Substitutions in a minibinder against a CaiB/BaiF family protein

The target was a CaiB/BaiF family protein from Myxococcota, possibly a single domain of it.

Target sequence: MTPSDFEKRFQELAKSHAQVTANAGCLACERCERCTDSTFLKDCKNVARSHYCTSSTDCTECSHTTASTGCVACSHCERCERCTQSAYLVRCVACSGCTYCFGCVGLSKKDFHILNEPYERQEWFAKVAELRRALRI

Starting binder sequence: GSRRLYERFLSRLSPREARRLRRLFRGIENDDEVAARLRYDEEFAEGLHELLMNHHENASDEDYKVGKAFNMEMIRLAR

Predicted structure:
Amino acid sequence: MTPSDFEKRFQELAKSHAQVTANAGCLACERCERCTDSTFLKDCKNVARSHYCTSSTDCTECSHTTASTGCVACSHCERCERCTQSAYLVRCVACSGCTYCFGCVGLSKKDFHILNEPYERQEWFAKVAELRRALRI
Amino acid sequence: GSRRLYERFLSRLSPREARRLRRLFRGIENDDEVAARLRYDEEFAEGLHELLMNHHENASDEDYKVGKAFNMEMIRLAR
């Protein structure tokens, strides 16, 4: 082993350790930065009190939330931005108190909407399945 | 607590679904235990999610409302 190889491997160990200590109170979290009191996170940054989240940034009190940014108290949301107190949102922005919404912006206390328009529950599920295939999400 | 919502939801399930829900919740006695299972037990969280999603898509409108109330309480406990 050359001195260069030794130093490289030592720096990788130190970096890995700093990364672990920077995620206080986390269990089973991978490739996370500045995350706290969370479980089963993957590829997250600045996420707190969250569980089962992936590829998400600046989220708090979220669960099963993926590819989302700035969400608070959201569950089973994906590709969302700045949503709060919501569940089962896909590709939504600035929605609050919403459930089962797809591609919605600025809605409050609505369910089963697509592009801000209401649908009956079973129609919503069918249409969303079509949209997911077409948009490859 | 969540026991009232659990019992209402359980009463709206088919016999097969009810057995699955009871099995998932076997040995759980209070909300703190539910919260811990949701946060730390991946199989519990996944099993409950699968049951709820199938219910939300397929239930009658009245049964859906009962299942949604239970689900929102589970989500709240997990926070």
């Amino acid at each position: 082993m050359t001195p260069s190889d030794f130093e490289k491997r030592f720096q990788e160990l130190a970096k890995s350790h700093a990364q672990v200590t920077a995620n206080a109170g986390c269990l089973a979290c991978e490739r996370c930065e500045r995350c706290t009191d969370s479980t089963f996170l993957k590829d997250c940054k600045n996420v707190a009190r969250s569980h089962y989240c992936t590829s998400s940034t600046d989220c708090t009190e979220c669960s099963h939330t993926t590819a989302s940014t700035g969400c608070v108290a959201c569950s089973h949301c994906e590709r969302c931005e700045r949503c709060t107190q919501s569940a089962y949102l896909v590709r939504c922005v600035a929605c609050s108190g919403c459930t089962y919404c797809f591609g919605c912006v600025g809605l409050s206390k609505k369910d089963f909407h697509i592009l801000n328009e209401p649908y009956e529950r079973q129609e919503w599920f069918a249409k969303v399945a079509e949209l997911r295939r077409a948009l490859r999400i | 607590g969540s026991r009232r919502l659990y019992e209402r939801f359980l009463s709206r399930l088919s016999p097969r679904e009810a057995r699955r829900l009871r099995r998932l919740f076997r040995g759980i006695e209070n909300d703190d235990e539910v919260a811990a299972r949701l946060r730390y037990d991946e199989e519990f969280a996944e099993g409950l999610h699968e049951l709820l999603m199938n219910h939300h898509e397929n239930a009658s409108d009245e049964d859906y409302k009962v299942g949604k109330a239970f689900n929102m309480e589970m989500i709240r406990l997990a926070r």

Every structure and binding effect described here was a computational prediction, not a measurement.

Step 1. For A78→E, the predicted verdict on binding was improvement over the starting design. In the binder's fifth helix, A78 had only grazed target H51. The longer glutamate lay against that histidine and hydrogen-bonded to target S63, so the gain probably came from reaching surface that a methyl group could not. This variant became the incumbent.

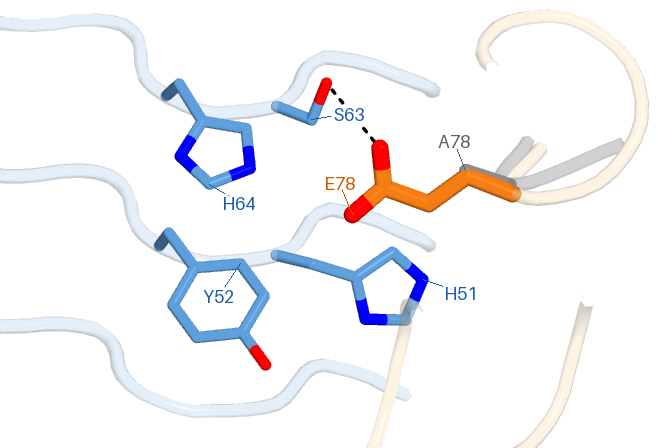
A78→E near target H51, Y52, S63 and H64, with the old side chain gray, the new one orange and target residues blue, as in all the close-ups. Each close-up shows one of several predicted models, with close polar atoms joined by dashes; some don't hold up in repeat predictions, and the text doesn't count them.

Step 2. R79→Q was expected to leave binding about as it was. The binder's C-terminal arginine had rested on target A73 and hydrogen-bonded to its backbone. Glutamine still rested there but bonded to the backbone of target E61 instead, while binder D61 came close to the like-charged target E120. The terminal positive charge appeared dispensable, but the incumbent stayed.

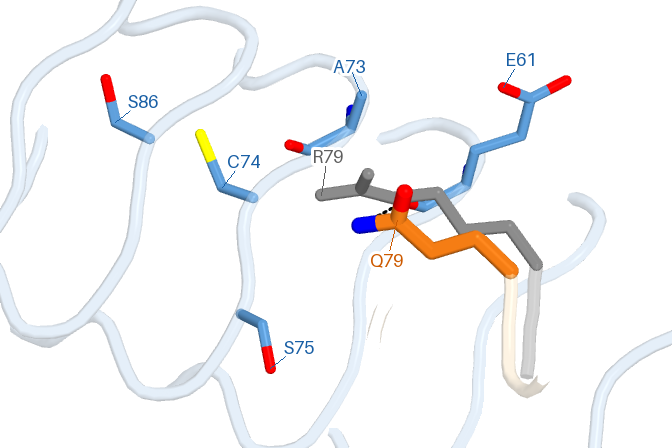
R79→Q with target E61, A73, C74, S75 and S86.

Step 3. A59→F + Y64→K drew a computed call of far worse, and the pair was dropped. Binder A59, in the loop before the fifth helix, had made a backbone hydrogen bond to target R121. Binder Y64, in that helix, had lain against target Y100, F112 and R121. The variant could not be placed reliably on the target. Crowding in the loop, or the exchange of an aromatic ring for a positive charge beside an arginine, could each have been responsible.

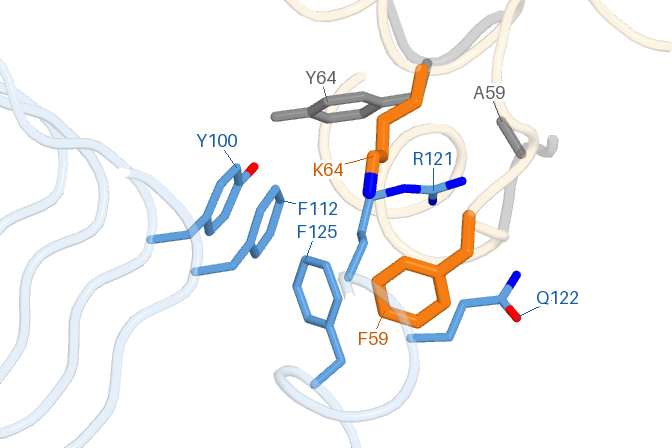
A59→F + Y64→K laid onto the earlier design's pose, with target Y100, F112, R121, Q122 and F125.

Step 4. E57→L came out level with the incumbent in the prediction and was not kept. Glutamate and leucine both leaned on target F125 from the binder's fourth helix. Leucine might seem the more natural partner for a phenyl ring, but glutamate's methylene groups may already have supplied the useful nonpolar contact.

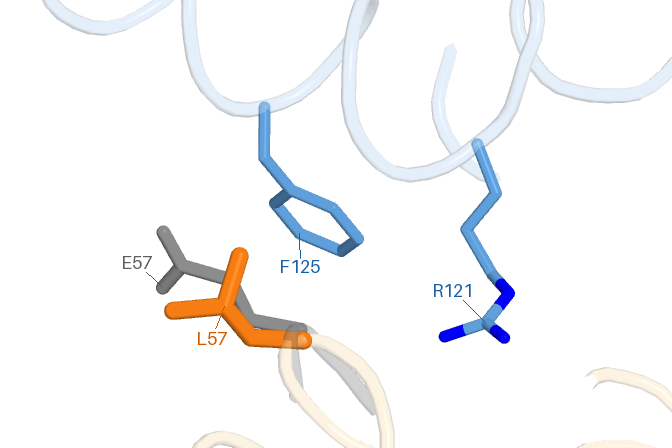
E57→L with target R121 and F125.

Step 5. L38→T + E42→Y, set against the incumbent, was modelled as far worse and was discarded. In the binder's third helix, threonine preserved the backbone hydrogen bond from position 38 to target Y52. In the fourth, E42 had touched target F40 and Y52, whereas tyrosine touched only Y52. That lost contact may have mattered, as may the poorer helix propensity of threonine, but the two effects could not be separated.

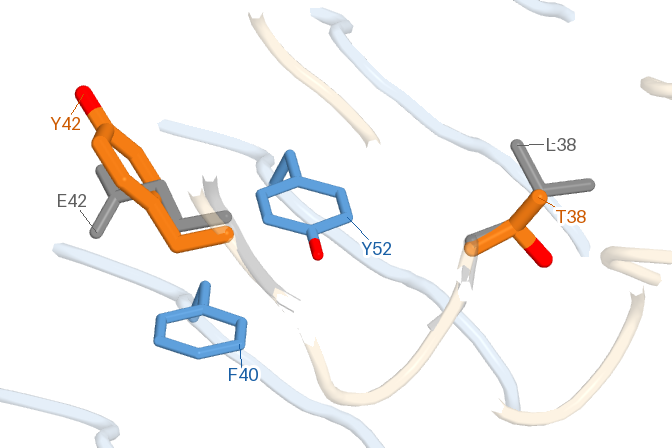
L38→T + E42→Y with target F40 and Y52.

Step 6. With R39→K in place, the target was predicted to be engaged about as well as by the incumbent. At the end of the binder's third helix, both residues made a backbone hydrogen bond to target T39 and lay against target H51. Neither contact seemed to need arginine's guanidinium group. With nothing gained, R39 remained.

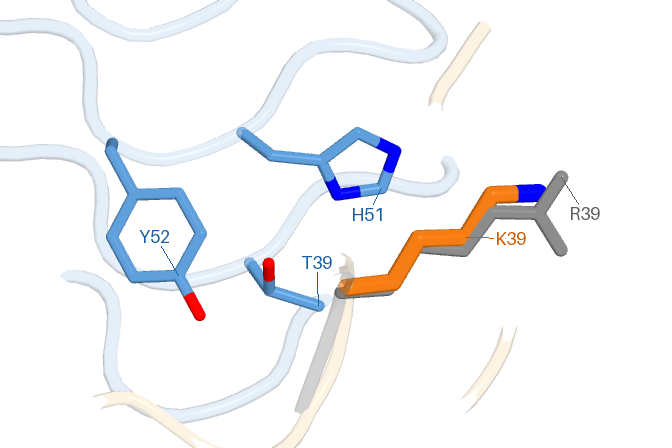
R39→K with target T39, H51 and Y52.

Step 7. For L38→F + I75→D, the computed verdict was severe impairment, and neither was retained. Phenylalanine kept the backbone bond to target Y52. In the fifth helix, aspartate replaced isoleucine's nonpolar contact with target S75 by a hydrogen bond. Elsewhere, binder Y40 left target T39, and binder K68 and N71 lost their hydrogen bonds to target T99 and Y88. Binder E42 gained a backbone bond to target Y52, and binder M53 and H56 picked up target Y100 and Y88, respectively. Such scattered changes suggested a shifted fit, which either substitution could have caused.

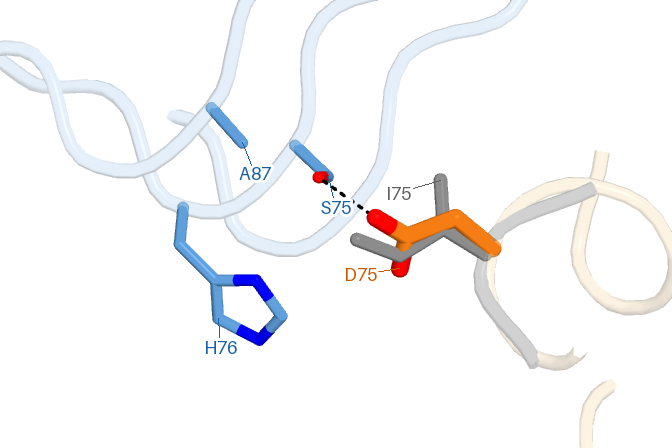
I75→D with target S75, H76 and A87.

Step 8. Y40→K was expected to make little difference to binding, and the incumbent stood. The tyrosine, in the binder's third helix, had covered target L27 and T39. Lysine kept only the L27 contact, presumably through its aliphatic stem. Neither the ring nor its contact with T39 appeared essential.

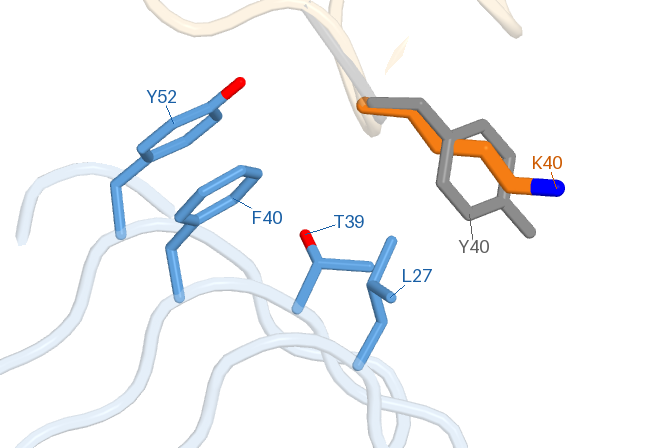
Y40→K with target L27, T39, F40 and Y52.

Step 9. The predicted call on A45→Y was far worse, so alanine stayed. From the fourth helix, binder A45 had sat against target Y52. Tyrosine gave up that contact, reached target H64 and H76, and hydrogen-bonded to H76. These new interactions did not compensate, probably because a bulky ring disturbed a close approach that a methyl group allowed.

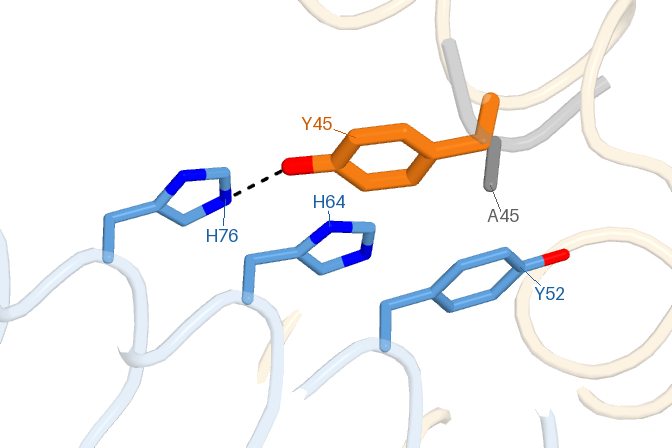
A45→Y with target Y52, H64 and H76.

Step 10. E78→I finished level with the incumbent in the modelling. Isoleucine lost the hydrogen bond to target S63 but nestled against target H51, Y52 and S63. Read with step 1, this suggested that the site rewarded a side chain larger than alanine, and that broader nonpolar contact could stand in for the polar bond. E78 was carried on.

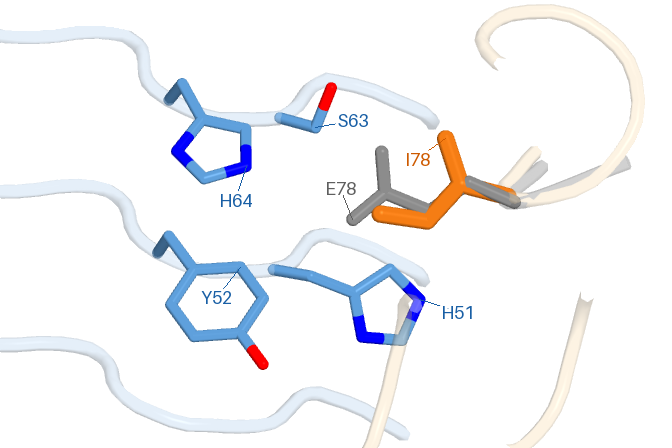
E78→I with target H51, Y52, S63 and H64.

Step 11. E42→Y + S60→Y was computed to be worse than the incumbent and was set aside. As in step 5, binder Y42 kept target Y52 but lost target F40. In the binder loop, S60 had made a backbone hydrogen bond to target R121, which the tyrosine merely brushed. Either loss could have contributed. E42→Y had now appeared in both an unfavorable pair here and one earlier, but never alone.

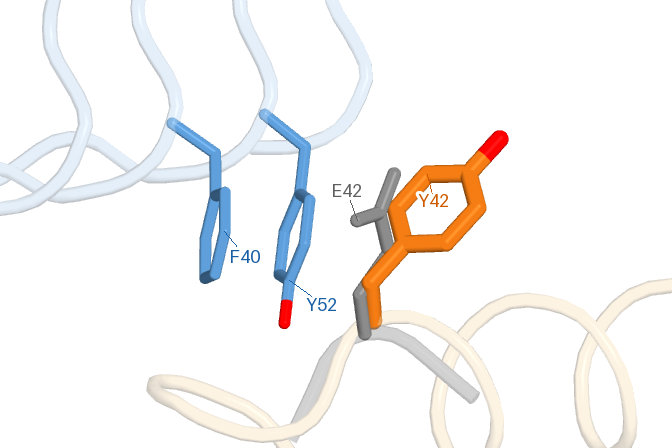
E42→Y with target F40 and Y52.

Step 12. With K68→A in place, predicted engagement of the target was about the same, and the substitution was not adopted. From the fifth helix, binder K68 had hydrogen-bonded to target T99 and formed a salt bridge with target D111. Alanine made no lasting contact. The lysine's bonds may have barely repaid the cost of shedding water and immobilizing a flexible side chain.

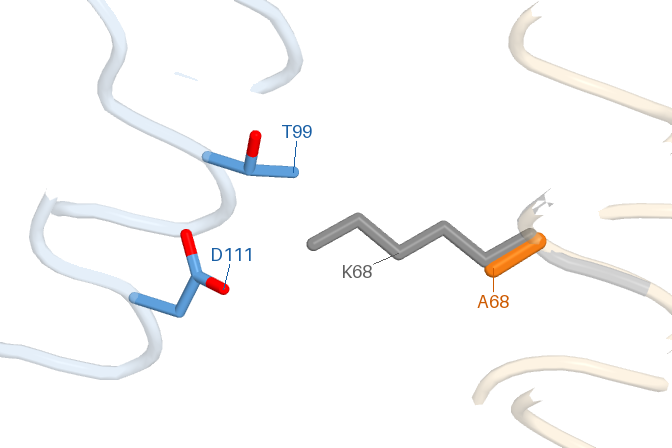
K68→A with target T99 and D111.

Step 13. The modelled verdict on E57→A was impairment, so the incumbent held. Alanine still touched target F125, and binder M53 gained contact with target Y100, so the contacts alone did not explain the decline. Since leucine had been tolerated, the loss of side-chain bulk against F125 was a likelier cause than the loss of charge.

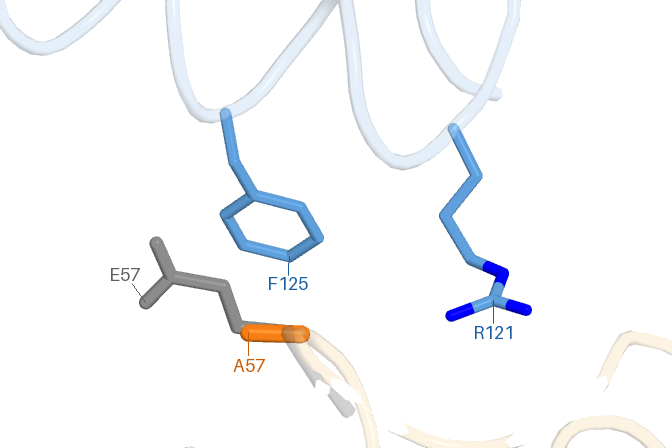
E57→A with target R121 and F125.

Step 14. D41→L was expected to weaken binding greatly and was rejected. Binder D41, in the short link between the third and fourth helices, had made only glancing contact with target Y52, yet the leucine variant had no dependable binding pose. So slight a contact could hardly account for this. Aspartate often caps the start of a helix, and it may have held this turn in shape.

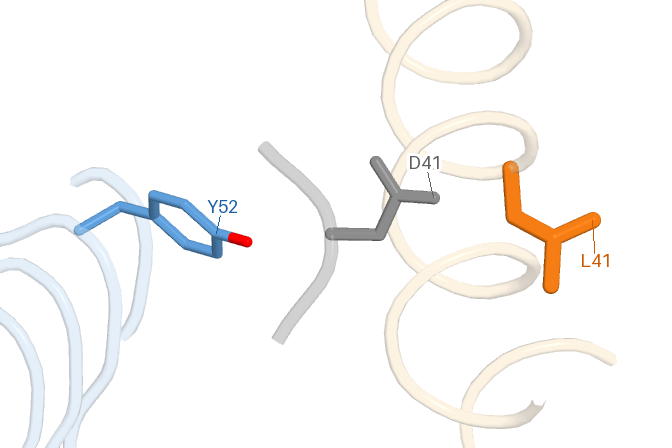
D41→L laid onto the earlier design's pose, with target Y52.

Step 15. E57→Q + N71→D received a predicted call of better, and the variant became the incumbent, with E78 retained. Glutamine kept the contact with target F125, offering glutamate's length without its charge. In the fifth helix, D71 kept the hydrogen bond that N71 had made to target Y88 and also pressed against its ring, while binder H56 gained contact with Y88 too. A carboxylate is a good acceptor for a tyrosine hydroxyl, so a snugger fit there was plausible, but neither substitution could be credited alone.

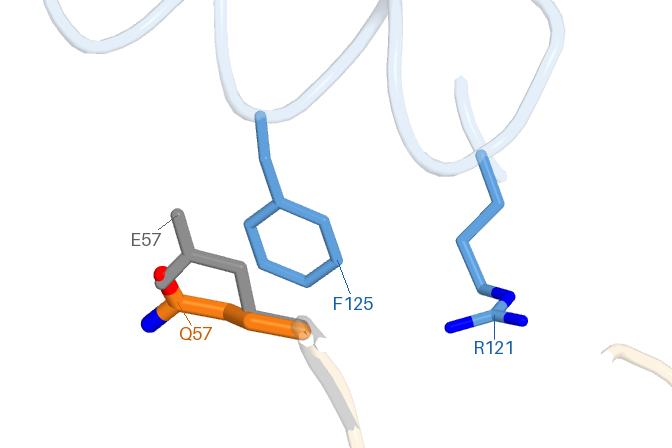
E57→Q with target R121 and F125.

Step 16. H49→A came out about even with the new incumbent in the prediction and was not taken forward. In the fourth helix, binder H49 had lain against target H76 and hydrogen-bonded to it. Alanine scarcely reached H76, and binder K68 also lost its hydrogen bond to target T99. The histidine pairing apparently contributed little on balance.

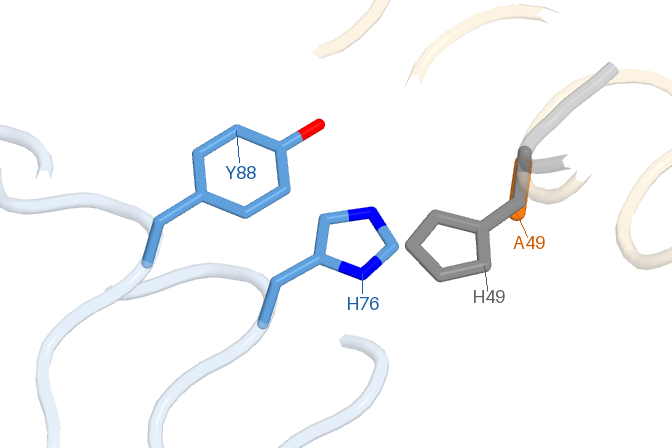
H49→A with target H76 and Y88.

Step 17. H49→M + A59→Q was modelled as worse than the incumbent, which was kept. Methionine stayed against target H76 without the hydrogen bond, and glutamine preserved the loop's backbone bond to target R121. Step 16 had suggested that the bond to H76 was expendable, so its loss was a poor explanation. A larger residue at 59 may have strained the loop, or methionine may have fitted badly, but the contacts did not settle it.

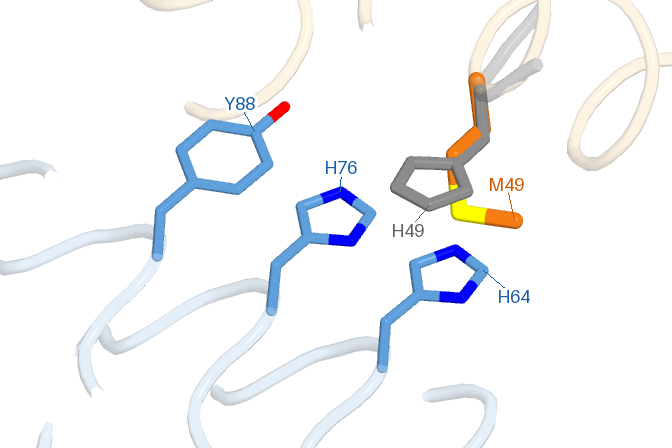
H49→M with target H64, H76 and Y88.

The best design overall was that of step 15, carrying E57→Q + N71→D + A78→E. It was predicted to bind far better than the starting design, with a confidently modelled interface.

Final binder sequence: GSRRLYERFLSRLSPREARRLRRLFRGIENDDEVAARLRYDEEFAEGLHELLMNHHQNASDEDYKVGKAFDMEMIRLER

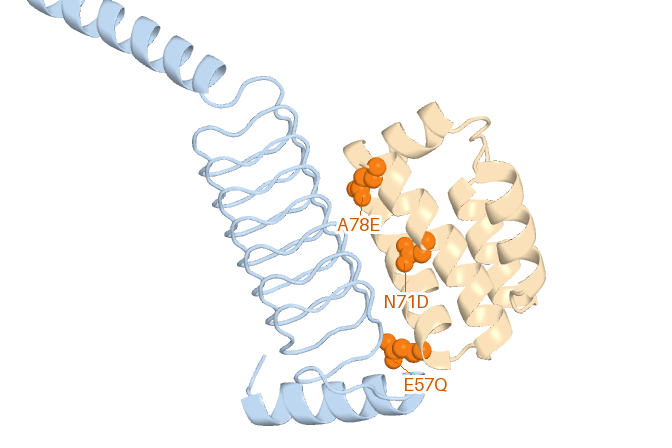
The whole final complex, with the target pale blue, the binder pale orange and the side chains that differ from the start as orange spheres.

Taken together, the predictions favored a binder that fitted closely around target Y52 at one end of the site and Y88, Y100 and R121 at the other. Near Y52, they favored a small side chain at binder 45 and aspartate in the turn at 41. Binder 78 did best with more than a methyl group against target H51 and S63, whether glutamate or isoleucine. Binder 57 likewise preferred some bulk against target F125, and the best design paired glutamine there with D71 at target Y88.

That design also retained binder M53 and H56 against target Y88, with H56 bonding to Y100. Target R121 was held by the binder backbone at 56, 59 and 60, a salt bridge from D61 and the ring of Y64, which also met target F112. Of these positions, 53, 56 and 61 were never varied, so their importance was inferred only from contacts. Binder 39, 40, 49, 68 and 79 each accepted a substitution with little predicted effect.

The predictions most clearly disfavored tyrosine at binder 45, leucine at 41 and alanine at 57. They also argued for keeping L38, E42, A59, S60, Y64 and I75, although these were changed only in pairs. Overall, they favored filling modest gaps while preserving the binder's turns and close approaches, and a new hydrogen bond was not by itself a sign of better predicted binding.